The target is the PapB/FocB family fimbrial expression transcriptional regulator from Escherichia.

Target sequence: MSKKGVFYLQGGMSEELFNVLIELSSINSERVINALRAHLVYGHKRKVACESYNVNPGYLSVCIGRLSRIHYLVDTLTHLITD

Starting minibinder sequence: MSPAIRAMVIIMVRVALMDDLEDAKRGARNAISSFKNFLKSLEDSGSDSARTRAEIRIVKKGIKFLEKYLAELEAQ

This is the structural model for those sequences.
């Protein structure tokens, strides 16, 4: 399996996990955060989320990749110290 | 997962994500100090429960990881 990141289907992420990943990501734009939440937590299609919050779809994809890589690091370190 | 262990993982991730070398060194040193203080509080609690022993082991692993990471940063 790839070691590059955690891939999520839309709407598969809990609100609690989402908030942690956003905090770690340094993403600060409220409209970008809302679009990400709409897509990742609430399951709105990417296009709909971007239109709702006026976010560039390409940039949203970059941010999703960033969150996925951070999530992988969180999981890896958690496993390392708890095993 | 206990709130304390979760906080430790978040701190370790935040340090690991720092791009600037001097910031990363400082972040690692600060995290090591915080983890050692937490370890001392667990050891001073007087508890010998299985839960307390497990938490001590986990915190020690976190400190060991951060000390190795800091040594690698200082070697640059």
């Amino acid at each position: 399996m790839s070691k590059k990141g955690v891939f999520y289907l839309q709407g598969g992420m809990s609100e609690e996990l989402f908030n942690v990943l956003i905090e770690l990501s340094s993403i600060n734009s409220e409209r970008v955060i809302n679009a990400l939440r709409a897509h990742l937590v609430y399951g709105h299609k990417r296009k709909v989320a971007c239109e709702s919050y006026n976010v560039n779809p390409g940039y949203l994809s970059v941010c999703i990749g960033r969150l996925s890589r951070i999530h992988y690091l969180v999981d890896t370190l958690t496993h390392l110290i708890t095993d | 997962m206990s709130p304390a262990i979760r906080a430790m993982v978040i701190i370790m991730v935040r340090v690991a994500l720092m791009d600037d070398l001097e910031d990363a060194k400082r972040g690692a040193r600060n995290a090591i100090s915080s983890f050692k203080n937490f370890l001392k509080s667990l050891e001073d609690s007087g508890s010998d429960s299985a839960r307390t022993r497990a938490e001590i082991r986990i915190v020690k692993k976190g400190i060991k990881f951060l000390e190795k990471y800091l040594a690698e940063l200082e070697a640059q």

All structures and binding outcomes described here were computed, not measured.

The first candidate changed V to Q at position 13 of the binder, and predicted binding was much weaker. In the parent, the best design so far, this helix 1 valine lay against the target's L24, L73 and V74. The candidate could not be placed reliably on the target, probably because a polar amide is costly to bury among side chains that offer no hydrogen bonds.

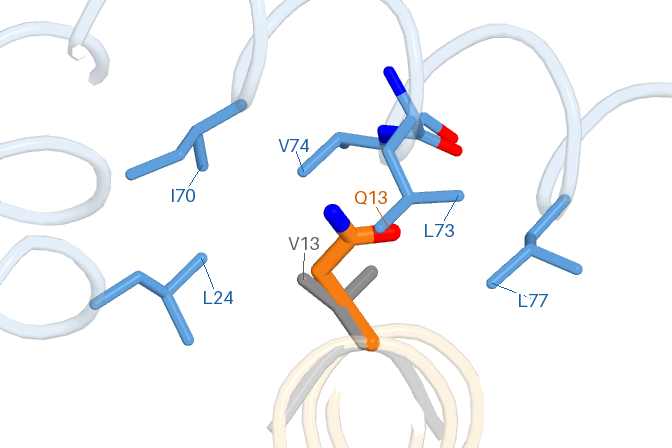
V to Q at position 13, overlaid on the parent's pose, with the old side chain gray, the new one orange, and target L24, I70, L73, V74 and L77 blue. Throughout, dashed lines are the polar contacts of just the one model drawn; the text counts only contacts that most of the models share.

Two helix 1 mutations, I to M at position 10 and L to S at position 17, were together predicted to be highly deleterious. The parent's I10 had touched target V20, and its L17 had covered target I70 and L73. No dependable binding mode emerged. Small, polar serine may have left that greasy patch uncovered, but the two effects could not be separated.

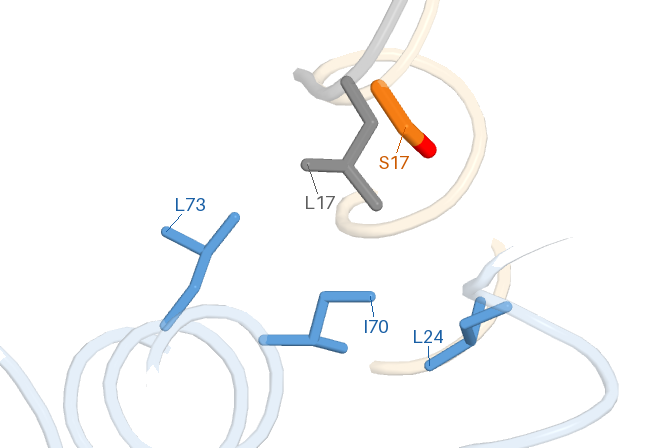
L to S at position 17, overlaid on the parent's pose beside target L24, I70 and L73.

Changing I to W at position 58, in helix 3, was predicted to weaken binding greatly. The isoleucine had rested on target I81 and T82. With tryptophan the binder's placement became uncertain, suggesting too little room for a bulky indole ring.

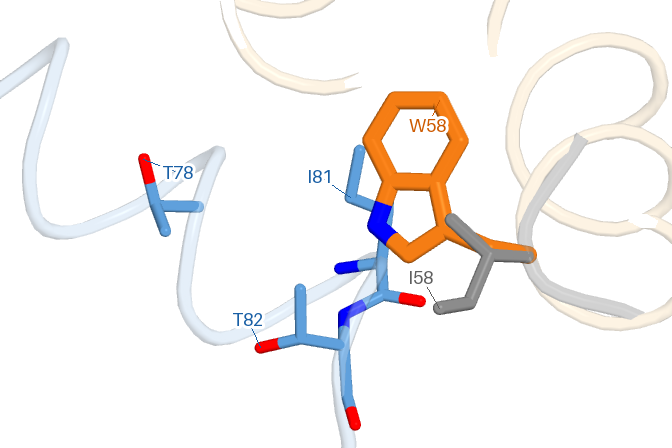
I to W at position 58, superimposed on the parent's pose near target T78, I81 and T82.

Predicted binding was much weaker with R to H at position 6. The helix 1 arginine had formed a salt bridge with target E16, whereas the candidate had no well-defined pose. Histidine is shorter and mostly uncharged at neutral pH, so it probably could not maintain that pairing.

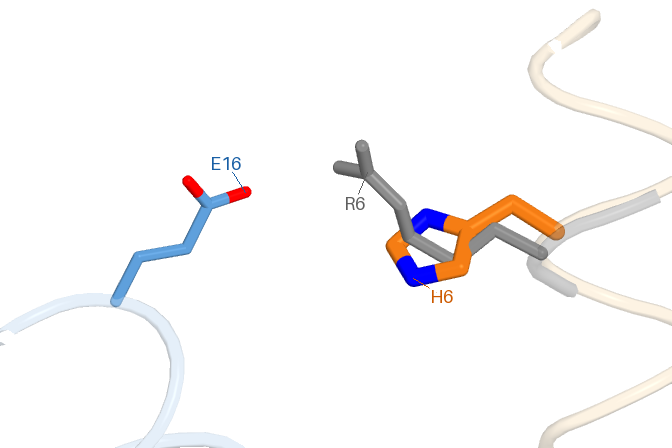
R to H at position 6, overlaid on the parent's pose beside target E16.

The mutation A to L at position 16 was predicted to strengthen binding greatly. Alanine had only grazed target L73 from helix 1, while leucine reached target L77. The longer nonpolar side chain likely filled an underused space along the hydrophobic face of the target helix. This candidate replaced the starting design as the parent.

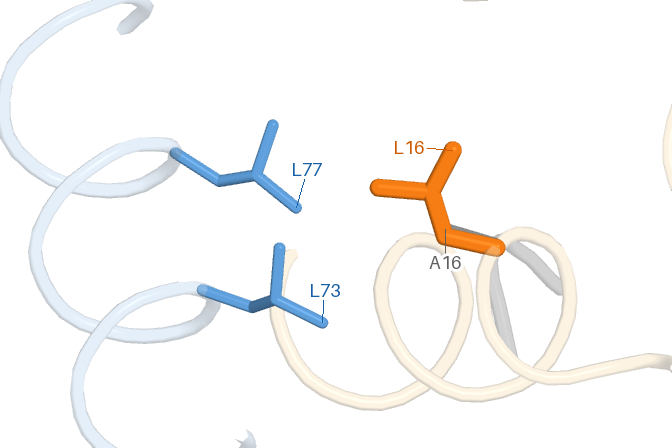
A to L at position 16, with target L73 and L77.

On that background, K to A at position 61 in helix 3 gave weaker predicted binding. Alanine still touched target I81 but lost the lysine's hydrogen bond to the backbone of target D83, and binder F65 came away from target L80. New contacts from binder M1 to target T78 and binder L16 to target L73 apparently did not compensate.

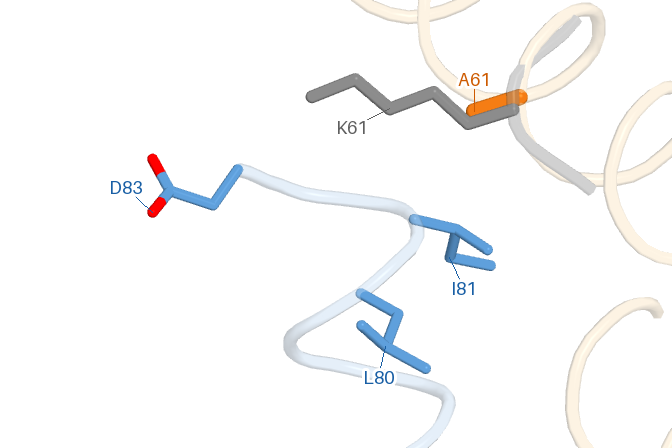
K to A at position 61, with target L80, I81 and D83.

A candidate carrying V to L at position 9 was predicted to bind more weakly. In the parent, this helix 1 valine sat against target V74 and T78. Leucine met target L77 and I81 instead, and binder I10 lost contact with target V20. The extra length may have nudged the helix out of its fit.

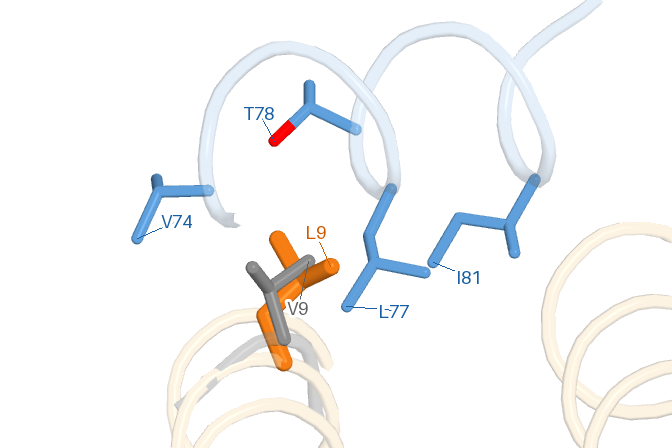
V to L at position 9, with target V74, L77, T78 and I81.

Combining V to Y at position 9 with M to I at position 12 was predicted to be strongly deleterious. Binder V9 had contacted target V74 and T78, while M12, a turn along helix 1, had contacted target L77 and I81. The modelled complex was unreliable. Either crowding by tyrosine or the loss of methionine's flexible reach could have been responsible.

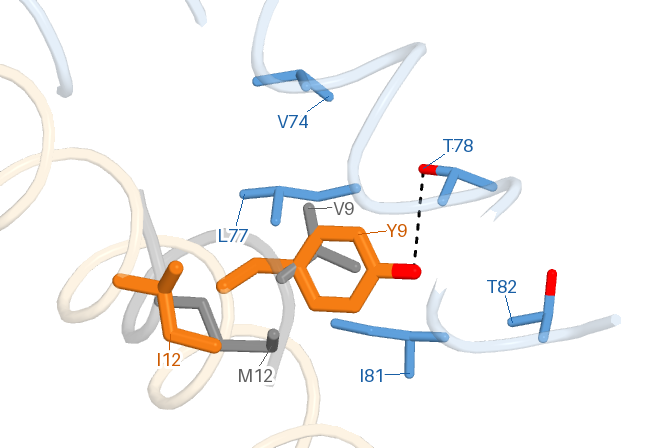
V to Y at position 9 and M to I at position 12, with target V74, L77, T78, I81 and T82.

With V to T at position 9, predicted binding was much weaker. Threonine kept the contact with target V74 but not the one with T78. It has nearly valine's shape, with a hydroxyl replacing one methyl group, so the result suggested that this site needed nonpolar character as well as a suitable size.

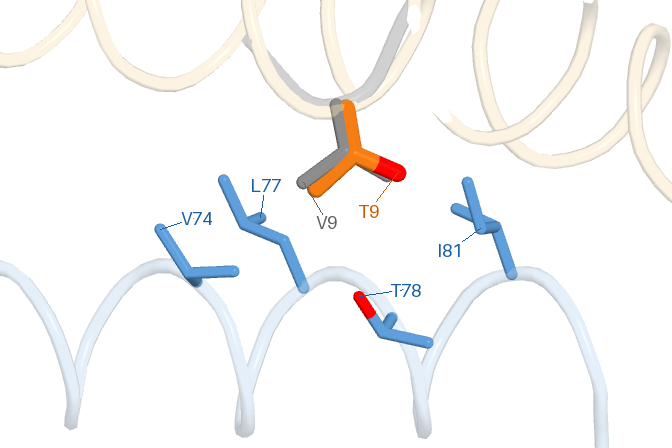
V to T at position 9, with target V74, L77, T78 and I81.

The mutation I to A at position 58 was predicted to be beneficial. Alanine stayed against target I81 and gave up T82, but binder I5 now reached both, and binder V9 gained target L77. Trimming helix 3 may have let helix 1 settle closer, a reading consistent with tryptophan's poor showing here. This candidate became the parent, carrying L16 and A58.

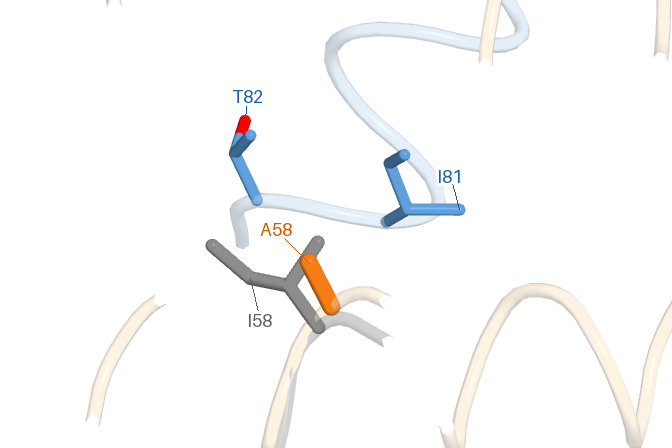
I to A at position 58, with target I81 and T82.

Pairing M to L at position 12 with V to F at position 13 was predicted to weaken binding sharply. The methionine had lain across target L77 and I81, and the valine against target L24, L73 and V74. No convincing pose remained. Phenylalanine plausibly overfilled its site, although the change at position 12 may also have mattered.

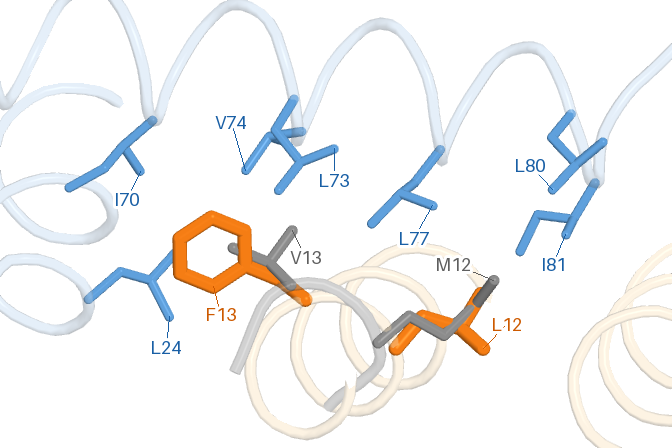
M to L at position 12 and V to F at position 13, with target L24, I70, L73, V74, L77, L80 and I81.

Together, R to K at position 14 and K to R at position 61 were predicted to be neutral. On helix 1, K14 preserved the salt bridge to target E23 and the contact with target L24. On helix 3, R61 still touched target I81 and hydrogen-bonded to the D83 backbone. One long, positively charged side chain seemed able to stand in for another, and the parent was retained.

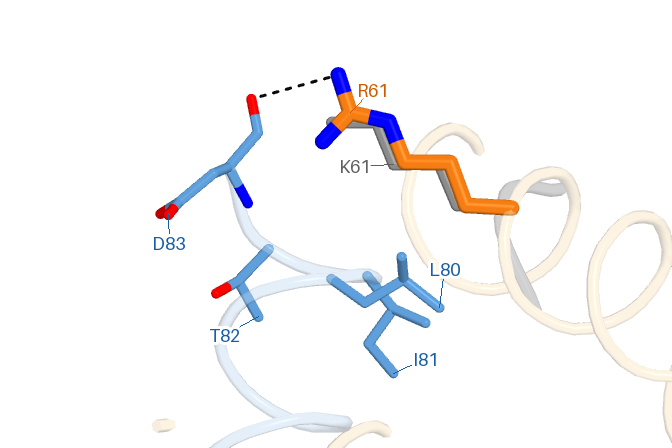
K to R at position 61, with target L80, I81, T82 and D83.

A candidate with M to L at position 1 and V to A at position 13 had stronger predicted binding. In the binder's N-terminal loop, leucine settled on target T78, which methionine had only brushed. Alanine kept target L24 but released L73 and V74. Meanwhile binder L16 gained target L73, binder L17 gained target L24, and binder R14 lost both its E23 salt bridge and its L24 contact. The smaller residue at 13 may have made room for the neighbouring leucines, though neither mutation was tested alone. Both were carried into the new parent.

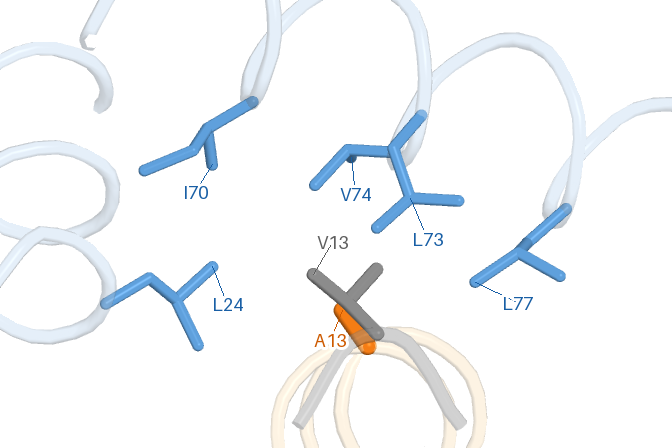
V to A at position 13, with target L24, I70, L73, V74 and L77.

Changing L to A at position 1 left predicted binding about the same. Alanine made no lasting contact in place of leucine's with target T78, while binder R14 regained its salt bridge to target E23. The leucine thus seemed dispensable, hinting that position 13 had mattered more in the preceding pair. The parent kept L1.

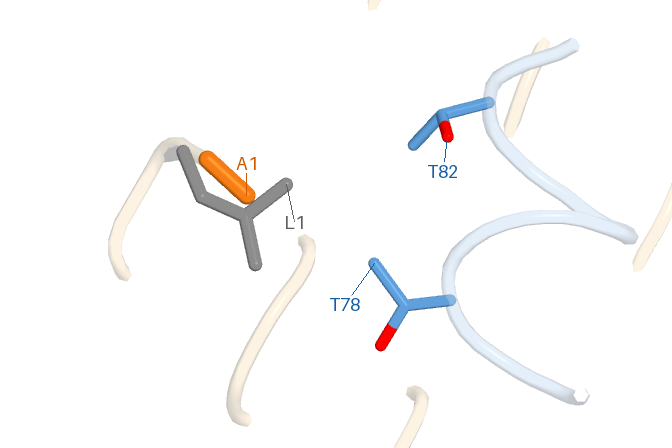
L to A at position 1, with target T78 and T82.

The mutation K to Y at position 61 was predicted to be highly deleterious. Lysine had lain along target I81 and donated a hydrogen bond to the D83 backbone, but the candidate could not be positioned with confidence. Tyrosine can also donate a hydrogen bond, yet its rigid ring probably could not follow the path of a flexible lysine or arginine.

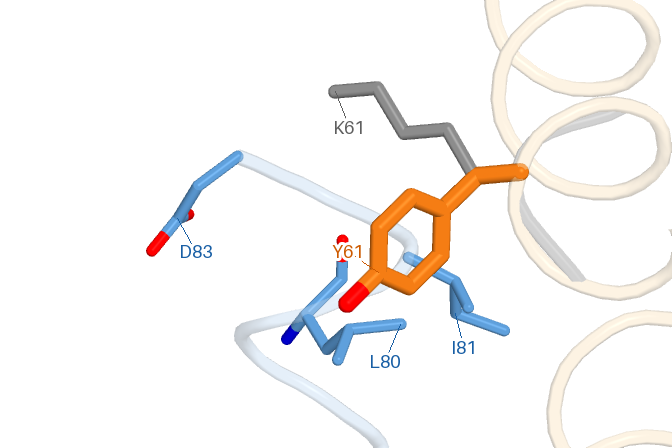
K to Y at position 61, superimposed on the parent's pose near target L80, I81 and D83.

Tried in the current parent, V to L at position 9 made predicted binding much weaker. Valine by now touched target V74, L77, T78 and I81, and leucine kept all but V74. Binder L1 also lost target T78, and binder I5 lost target I81 and T82, although the salt bridge from binder R14 to target E23 returned. The larger side chain may have levered the start of helix 1 off the target.

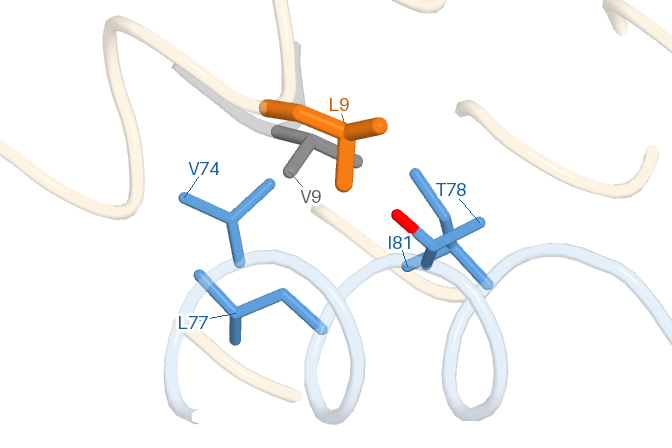
V to L at position 9, beside target V74, L77, T78 and I81.

Changing L to M at position 17 was predicted to weaken binding. Methionine kept target I70 and L73 but exchanged target L24 for the target's own M1. Binder A13 gained target L73, and binder R14 paired with target E23. These contacts did not clearly explain the result, though branched leucine may have fitted against L24 more snugly.

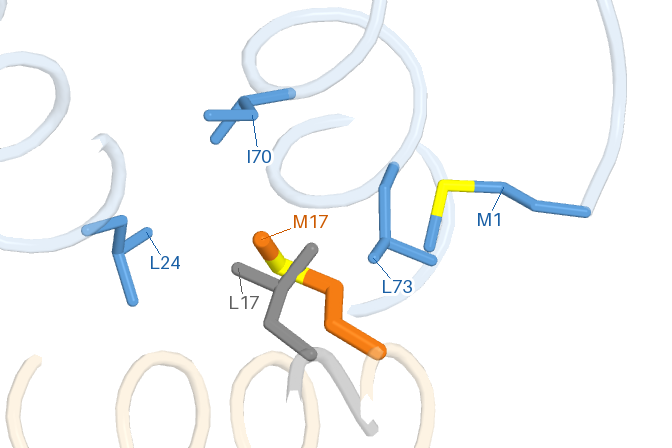
L to M at position 17, with target M1, L24, I70 and L73.

Predicted binding was far weaker when I to Y at position 5 accompanied A to G at position 13. In the parent's helix 1, I5 had leaned on target I81 and T82, and A13 on target L24. The candidate found no trustworthy pose. Glycine may have removed packing and destabilized the helix, or tyrosine may have been too bulky.

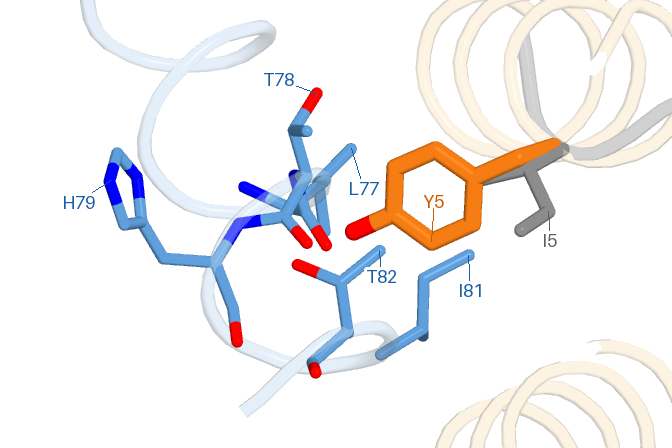
I to Y at position 5, overlaid on the parent's pose near target L77, T78, H79, I81 and T82.

The best design overall combined M to L at position 1, V to A at position 13, A to L at position 16 and I to A at position 58. Its interface was modelled with confidence, and its predicted binding was much stronger than that of the starting design.

Final sequence: LSPAIRAMVIIMARVLLMDDLEDAKRGARNAISSFKNFLKSLEDSGSDSARTRAEIRAVKKGIKFLEKYLAELEAQ

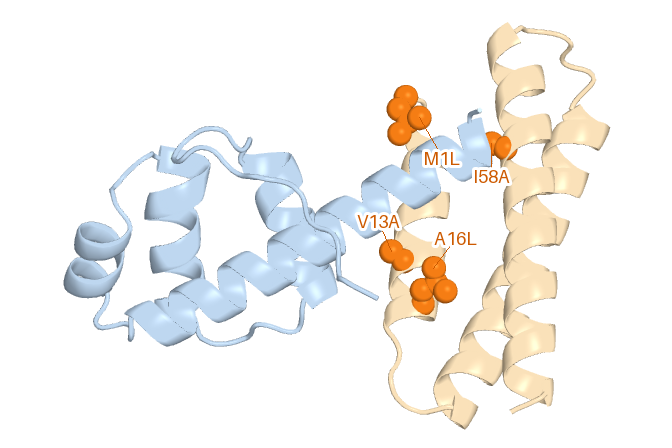
The whole final complex, with the target pale blue, the binder pale orange and the side chains that differ from the start as orange spheres.

The predictions favored a closely fitted nonpolar face over the target's V20 and L24 and its helical surface from I70 to T82. Binder helix 1 carried most of this through I5, V9, I10, M12, A13, L16 and L17. The preferred side chains were compact, nonpolar valine at 9, leucine at 16 and 17, and probably alanine at 13. Helix 3 contributed a small alanine at 58, F65 against target L77 and L80, and a long, flexible hydrogen-bond donor at 61, lysine or arginine, reaching the target's D83 backbone. Arginine was favored over histidine at binder position 6, whereas leucine at 1 and the salt bridge from 14 appeared optional.

The predictions argued against polar side chains at binder positions 9 and 13, extra bulk at 9 and 58, methionine at 17, and alanine or tyrosine at 61. Serine at 17, tyrosine at 5, and phenylalanine or glycine at 13 were also suspect, although each was seen only alongside another mutation. Overall, predicted binding was strongest when side chains were sized to their sites, larger where there seemed to be a gap and smaller where that appeared to let their neighbours reach the target.